# Swapping side chains on a minibinder for a PqqD family protein

The target is a PqqD family protein from Neisseriales, or possibly one domain of it. Its site combines an exposed strand edge, a largely hydrophobic pocket between helices, and the face of a small sheet.

Target sequence: MLEINPTKKIQRIDKDVTETEVEGSVVLLHIENGQYYNFNKTGSDLWNGLAQPLSMNELVKLIVDKYSITTDDCQKDILVWLNDAFEHKLIQFVD

Starting minibinder, 64 residues: MNFYMFVYKPDEDDDAEEIIKNLATAVARSILKENFGGDEDDAETAKYYRKVAKKIEELFSRFL

In silico complex, binder last:
């Protein structure tokens, strides 16, 4: 499990990736490695939020605001998703 | 709250038709589970499958 600095900006790795969306659910094709990814609605909200660089704290706030829940309701689950996305090289930190 | 990522890597022998079938099935089931609590209805599954398959075909046509 990566330790993620919660204030450091995260950005998509968009090169050679294309996407479509069905019923709020994103489907990605990564051309170079020939892998496909699908996010559910909440995972798609994280991906769509990263259309511009955001930190983990900003992503948590986005979800808290959209779903009218608390940080404690989502923070650990967002961290898990981010670690998976880092592992698959879908996102990276901004220096 | 559930943040889901499905990863699909096709077998090297899979053609475009098999890739679309496998991915559309998984995506359609995921959508159905979120919208209807995971109760599968053949008619609802087929509806979402067709939507997803069409979108994936459009995605492929952008690269080919």
């Amino acid at each position: 499990m990566l330790e993620i600095n919660p204030t450091k900006k995260i950005q998509r790795i968009d090169k050679d990736v294309t996407e479509t969306e069905v019923e709020g659910s994103v489907v990605l094709l990564h051309i170079e490695n020939g892998q496909y990814y699908n996010f559910n609605k909440t995972g798609s909200d994280l991906w769509n939020g990263l259309a511009q660089p955001l930190s983990m704290n900003e992503l948590v706030k986005l979800i808290v605001d959209k779903y009218s829940i608390t940080t404690d309701d989502c923070q650990k689950d967002i961290l898990v998703w981010l670690n998976d996305a880092f592992e698959h090289k879908l996102i990276q930190f901004v220096d | 709250m559930n943040f889901y990522m499905f990863v699909y890597k096709p077998d090297e022998d899979d053609d475009a038709e098999e890739i679309i079938k496998n991915l559309a099935t998984a995506v359609a089931r995921s959508i159905l589970k979120e919208n209807f609590g995971g109760d599968e209805d053949d008619a609802e599954t087929a509806k979402y499958y067709r939507k997803v398959a069409k979108k994936i075909e459009e995605l492929f046509s952008r690269f080919l």

The binder's first strand pairs with the backbone of target Tyr36, Asn38 and Asn40, placing binder Phe3 and Met5 beside target Trp81. Two binder helices cover the target's sheet and reach its Val22 and Glu23.

All structures and binding outcomes here come from prediction, not measurement. Each mutant is compared with the parent sequence, meaning the best design so far.

## M1N/E34D/F63V

M1N/E34D/F63V comes out ahead in the prediction and becomes the parent sequence. Binder Met1 lies against target Thr42, Tyr67 and Ile69 and makes backbone hydrogen bonds to Asp73 and Asp77, whereas Asn1 only grazes the target. Binder Asp34 keeps the bond to target Lys41's backbone but loses Asn40, and binder Val63 touches the same residues as the phenylalanine. These losses do not explain the gain, and no swap can be credited alone.

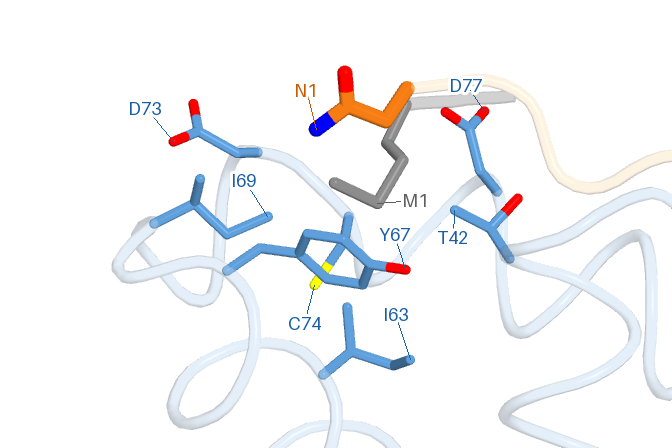
M1N near target Thr42, Tyr67, Ile69 and Asp77, with the old side chain gray, the new one orange and target residues blue. Here and below, any dashes link polar atoms that lie close in one sampled model; only those that persist from model to model count as bonds in the text.

## Y4E

With Y4E, predicted affinity is higher, and the swap is carried forward. Both side chains rest against target Asn40, with the same backbone hydrogen bonds. Glutamate may suit these polar surroundings better, but the contacts reveal no cause.

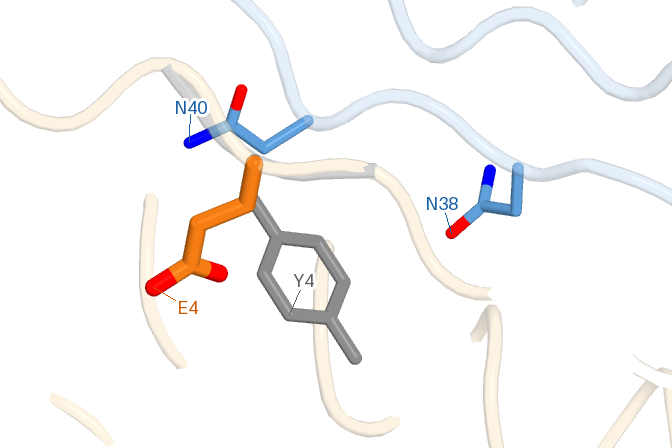
Y4E beside target Asn38 and Asn40.

## I31P

I31P falls far behind in the prediction. Binder Ile31 nestles against target Val22, Glu23 and Ser25, while proline makes no lasting contact, and binder Asp34 loses its bond to target Lys41. Proline lacks a backbone amide hydrogen and probably also distorts the first helix.

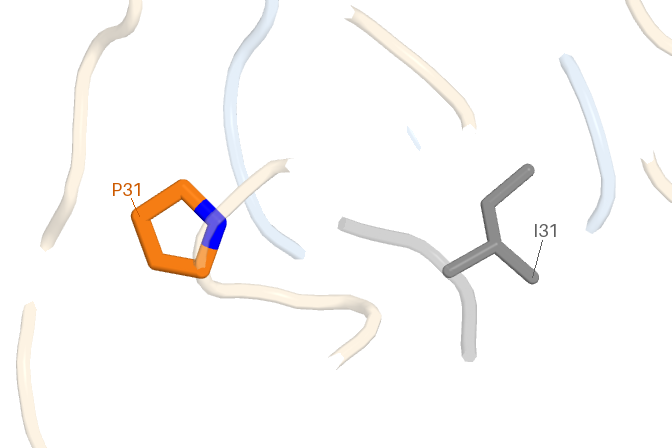
I31P, with the old binder laid onto the new pose and no target residue close enough to draw.

## V7S/I31K

Predicted affinity is lower for V7S/I31K. On the binder strand, Ser7 keeps target Tyr37 but loses His88. Binder Lys31 forms a salt bridge with target Glu23 while giving up Val22 and Ser25. The new charge pair may not repay the lost nonpolar contact.

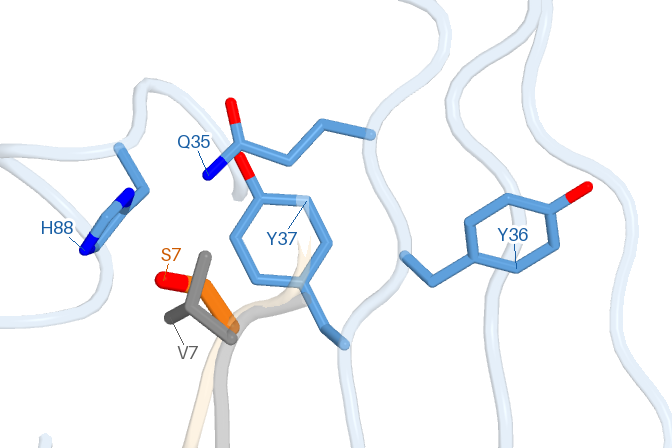
V7S near target Tyr37 and His88.

## E4D/K51S/L59F

The E4D/K51S/L59F mutant comes out far behind in the prediction. Binder Asp4 retains the bonds to target Asn40. In the binder's second helix, Ser51 loses the salt bridge to target Glu23, and Phe59 adds target Leu29, while nearby Arg62 loses its bond to target Glu19. Both lost charge and added bulk could contribute.

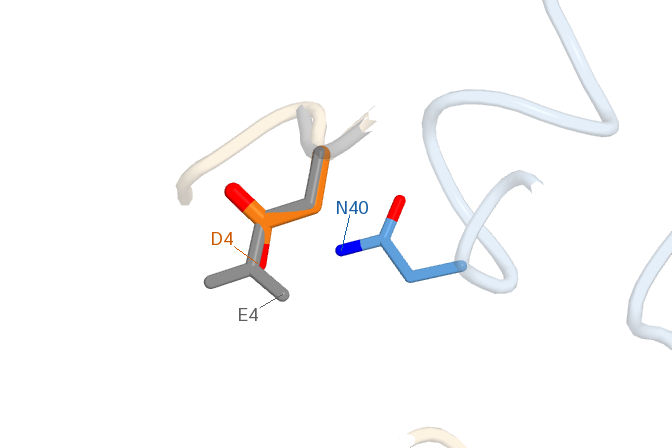
E4D beside target Asn40.

## L23F/Y48Q/F60G

L23F/Y48Q/F60G has much lower predicted affinity. Binder Phe23 reaches beyond target Tyr36 to Val27, Tyr37 and Asn38. However, binder Gln48 only brushes target Glu23, and Gly60 leaves target Tyr36. Removing two rings from the second helix plausibly costs more than adding one to the first returns.

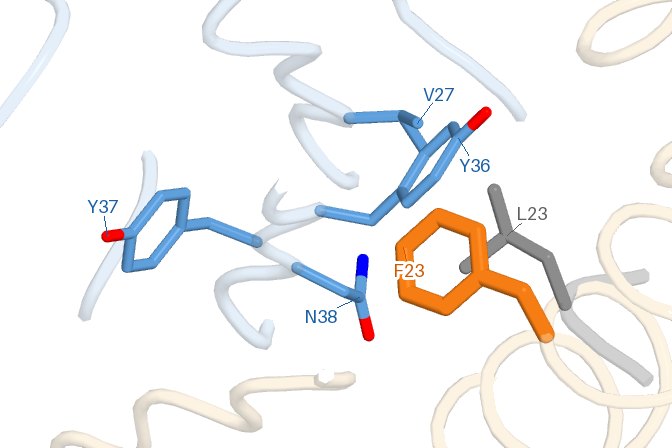
L23F among target Val27, Tyr36, Tyr37 and Asn38.

## V7I/L23G/S30D

In the prediction, V7I/L23G/S30D trails the parent sequence. Binder Ile7 keeps valine's partners, target Tyr37 and His88, and binder position 30 stays marginal. Binder Gly23 nearly loses target Tyr36, and binder Pro10 and Ile19 shift away from that ring, suggesting that the cluster around it loosens.

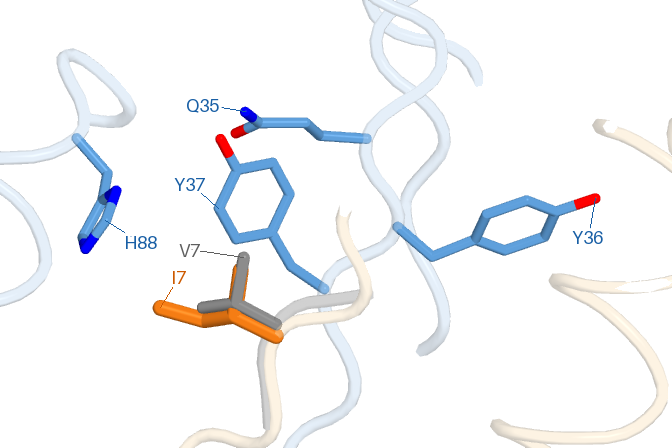
V7I near target Tyr37 and His88.

## E4S/P10L

Predicted affinity is much lower with E4S/P10L. Binder Ser4 preserves the contacts with target Asn40, while Leu10, in the loop after the strand, keeps target Tyr36 and adds a backbone hydrogen bond to Gly34. The contacts leave the drop unexplained, though glutamate's charge or proline's rigidity may matter.

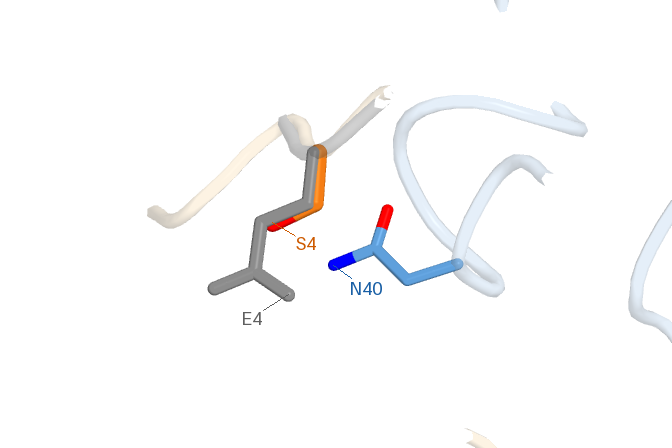
E4S beside target Asn40.

## Y48N/K51W

Y48N/K51W lands far behind in the prediction. Binder Tyr48 leans on target Glu23 while binder Lys51 pairs with its charge. Asn48 makes no stable contact, and Trp51 merely skims the surface, so the likely cost is losing both holds on this glutamate.

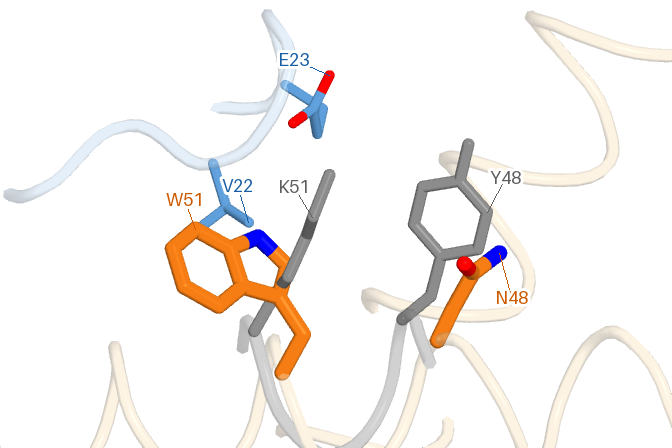
Y48N and K51W near target Val22 and Glu23.

## N1L/E4D/Y8F

For N1L/E4D/Y8F, predicted affinity is much lower. Binder Leu1 gains target Thr42, Tyr67 and Ile69, and binder Asp4 and Phe8 maintain the strand pairing. Elsewhere, binder Phe3 loses target Cys74, and binder Phe6 no longer rests against target Asn38. The strand may sit less snugly, but the responsible swap is unclear.

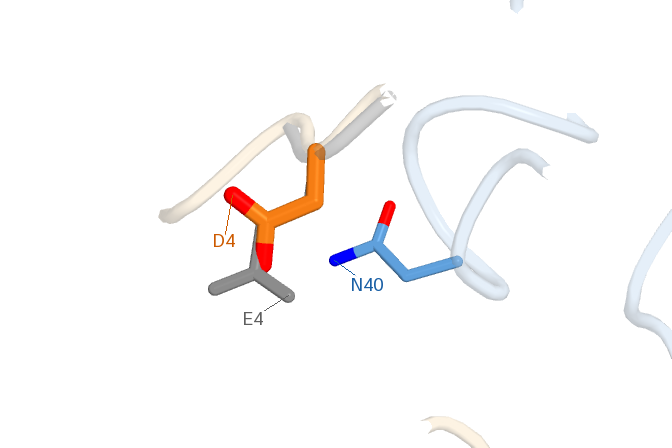
E4D next to target Asn40.

## K55L

K55L comes out behind in the prediction. Lysine and leucine at this second-helix position both touch target Val22, so the contacts offer no explanation. Lysine's charge may suit a target stretch bearing Glu19, Glu21 and Glu23.

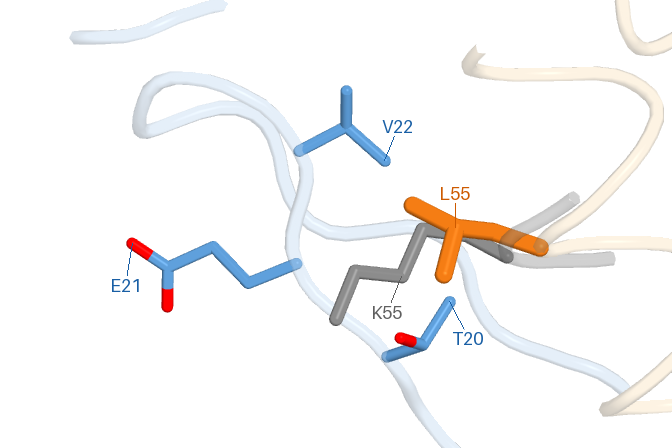
K55L near target Thr20, Glu21 and Val22.

## K51N

K51N lowers predicted affinity. The short, neutral asparagine loses the salt bridge to target Glu23 and finds no replacement. Made alone, this swap suggests that the bridge is useful, consistent with the serine and tryptophan mutants at this position.

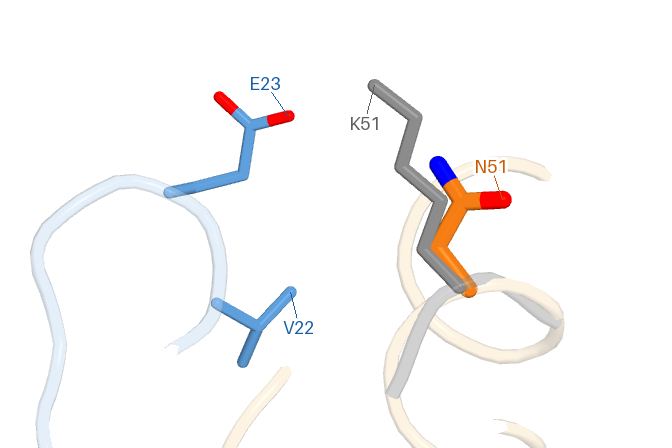
K51N near target Val22 and Glu23.

## V7G/V27Y

V7G/V27Y ends up far behind in the prediction. The complex cannot be modelled reliably, so the new contacts are unknown. Glycine removes the side chain facing target Tyr37 and His88, and tyrosine may crowd the spot where binder Val27 meets target Val27 and Asn38.

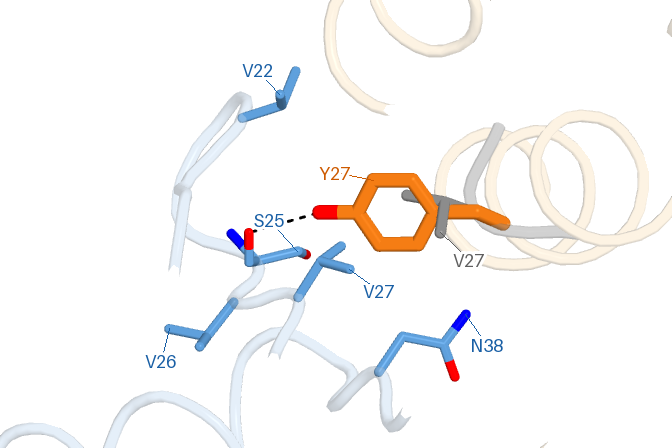
V27Y with target Val22, Ser25, Val27 and Asn38.

## F6A/I31F/R62L

F6A/I31F/R62L gives much lower predicted affinity. Binder Ala6 keeps only the backbone bond to target Asn38. Binder Phe31 retains target Glu23 but loses Val22 and Ser25, and binder Leu62 cannot make arginine's hydrogen bond to the backbone of target Glu19. These losses across the strand and both helices may add up.

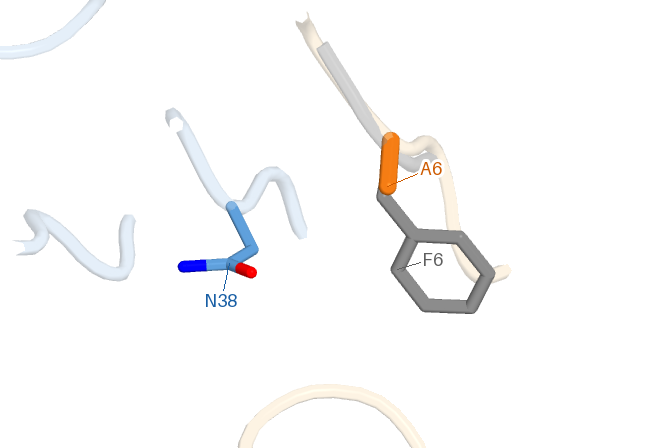
F6A beside target Asn38.

## N1S/M5I

N1S/M5I comes out about level in the prediction and is not kept. Binder Ser1 touches target Asp77. Binder Ile5 retains target Phe39, Trp81, Asp84 and Ala85 but loses Leu90, suggesting that this pocket tolerates another hydrophobic shape.

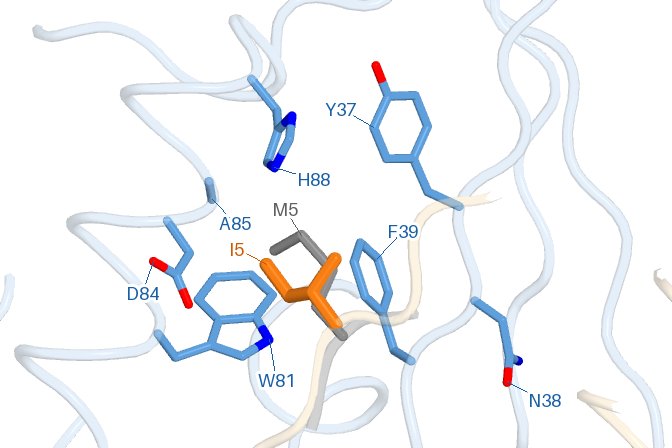
M5I among target Phe39, Trp81, Asp84 and Ala85.

## K9Q

K9Q leaves predicted affinity essentially unchanged, so the parent sequence stands. In the binder loop, Lys9 lies against target Gln35, whereas Gln9 hydrogen-bonds to it. Such a bond may gain little because it competes with water.

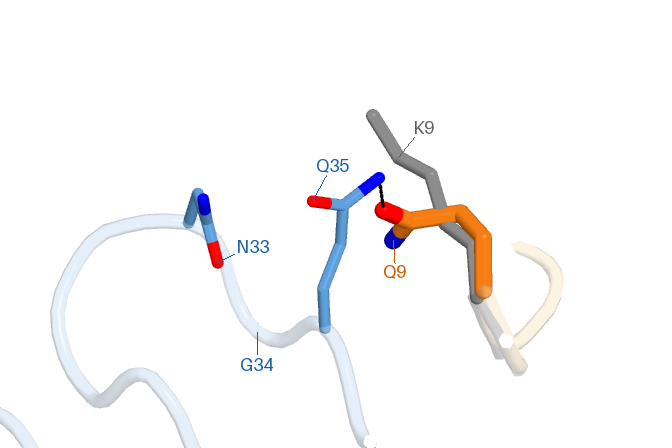
K9Q near target Asn33, Gly34 and Gln35.

## N35L/L59M

N35L/L59M comes out ahead in the prediction, and both swaps join the parent sequence. In the binder's first helix, Leu35 gives up a hydrogen bond to target Lys41 and just grazes Glu23. Binder Met59 keeps target Thr18, Glu19 and Thr20 and extends to Leu29 and Tyr36. Flexible methionine may fit the sheet better, although neither swap is tested alone.

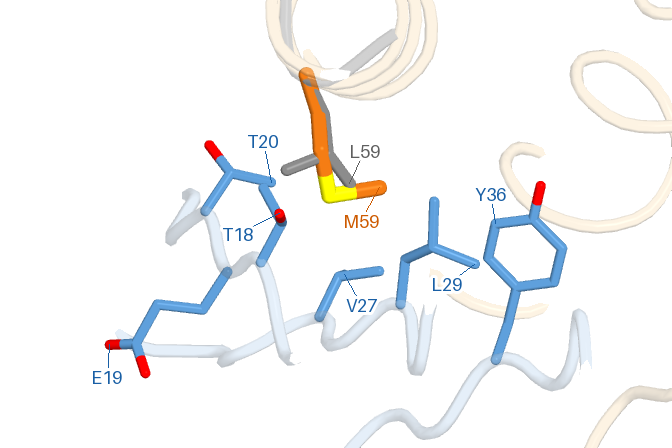
L59M among target Thr18, Glu19, Thr20, Leu29 and Tyr36.

## L23M

Predicted affinity is lower with L23M. Binder Met23 still touches target Tyr36, but binder Met59 loses that ring. Leucine's compact shape may let its neighbours settle around the tyrosine more effectively.

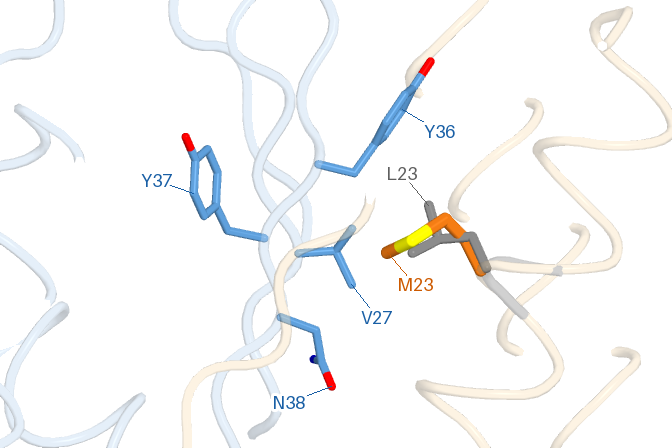
L23M near target Val27, Tyr36, Tyr37 and Asn38.

## N1L

N1L falls behind in the prediction. Binder Asn1 hardly engages the target, while Leu1 lies against target Thr42, Tyr67 and Ile69, as the original methionine does. The added contact does not explain the decline, but a small polar residue appears to suit this terminus better.

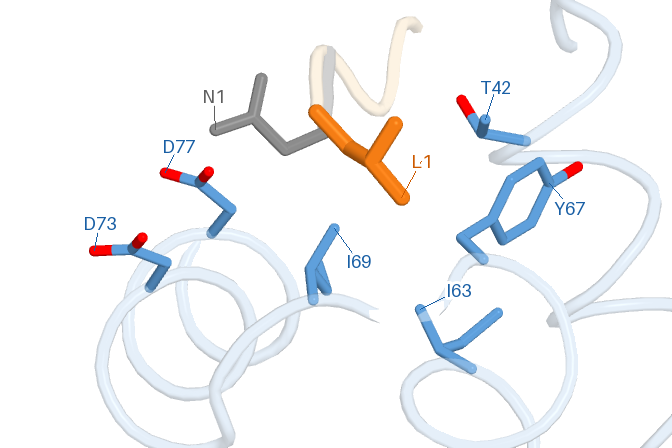
N1L near target Thr42, Tyr67 and Ile69.

## What this target wants from a binder

The best design overall carries M1N/Y4E/E34D/N35L/L59M/F63V. It comes out far ahead of the start in the prediction, with a confidently modelled interface.

Final sequence: NNFEMFVYKPDEDDDAEEIIKNLATAVARSILKDLFGGDEDDAETAKYYRKVAKKIEEMFSRVL

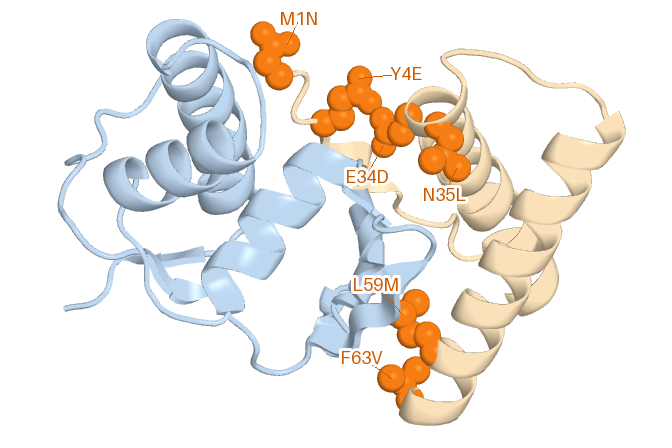
The whole final complex, with the target pale blue, the binder pale orange and side chains that differ from the start as orange spheres.

The predictions favor a binder strand paired with target Tyr36, Asn38 and Asn40. Binder Phe3, never varied, and Met5 supply hydrophobic bulk beside target Trp81, while binder Val7 covers target Tyr37 and His88. Glutamate is preferred to tyrosine at binder position 4, and asparagine to leucine at position 1.

Around target Tyr36, the favored design gathers nonpolar side chains: binder Pro10, Ile19, Leu23, Met59 and Phe60. Along the target's acidic stretch from Glu19 to Glu23, it combines close contact from binder Ile31 and Tyr48 with positive charge from Lys51, Lys55 and Arg62.

The predictions argue against proline at binder position 31, methionine at 23 and neutral replacements for Lys51 or Lys55. Less directly, since the evidence comes from combined swaps, they discourage trimming hydrophobic interface residues to glycine, alanine or serine. Extra contacts alone are no assurance of higher predicted affinity.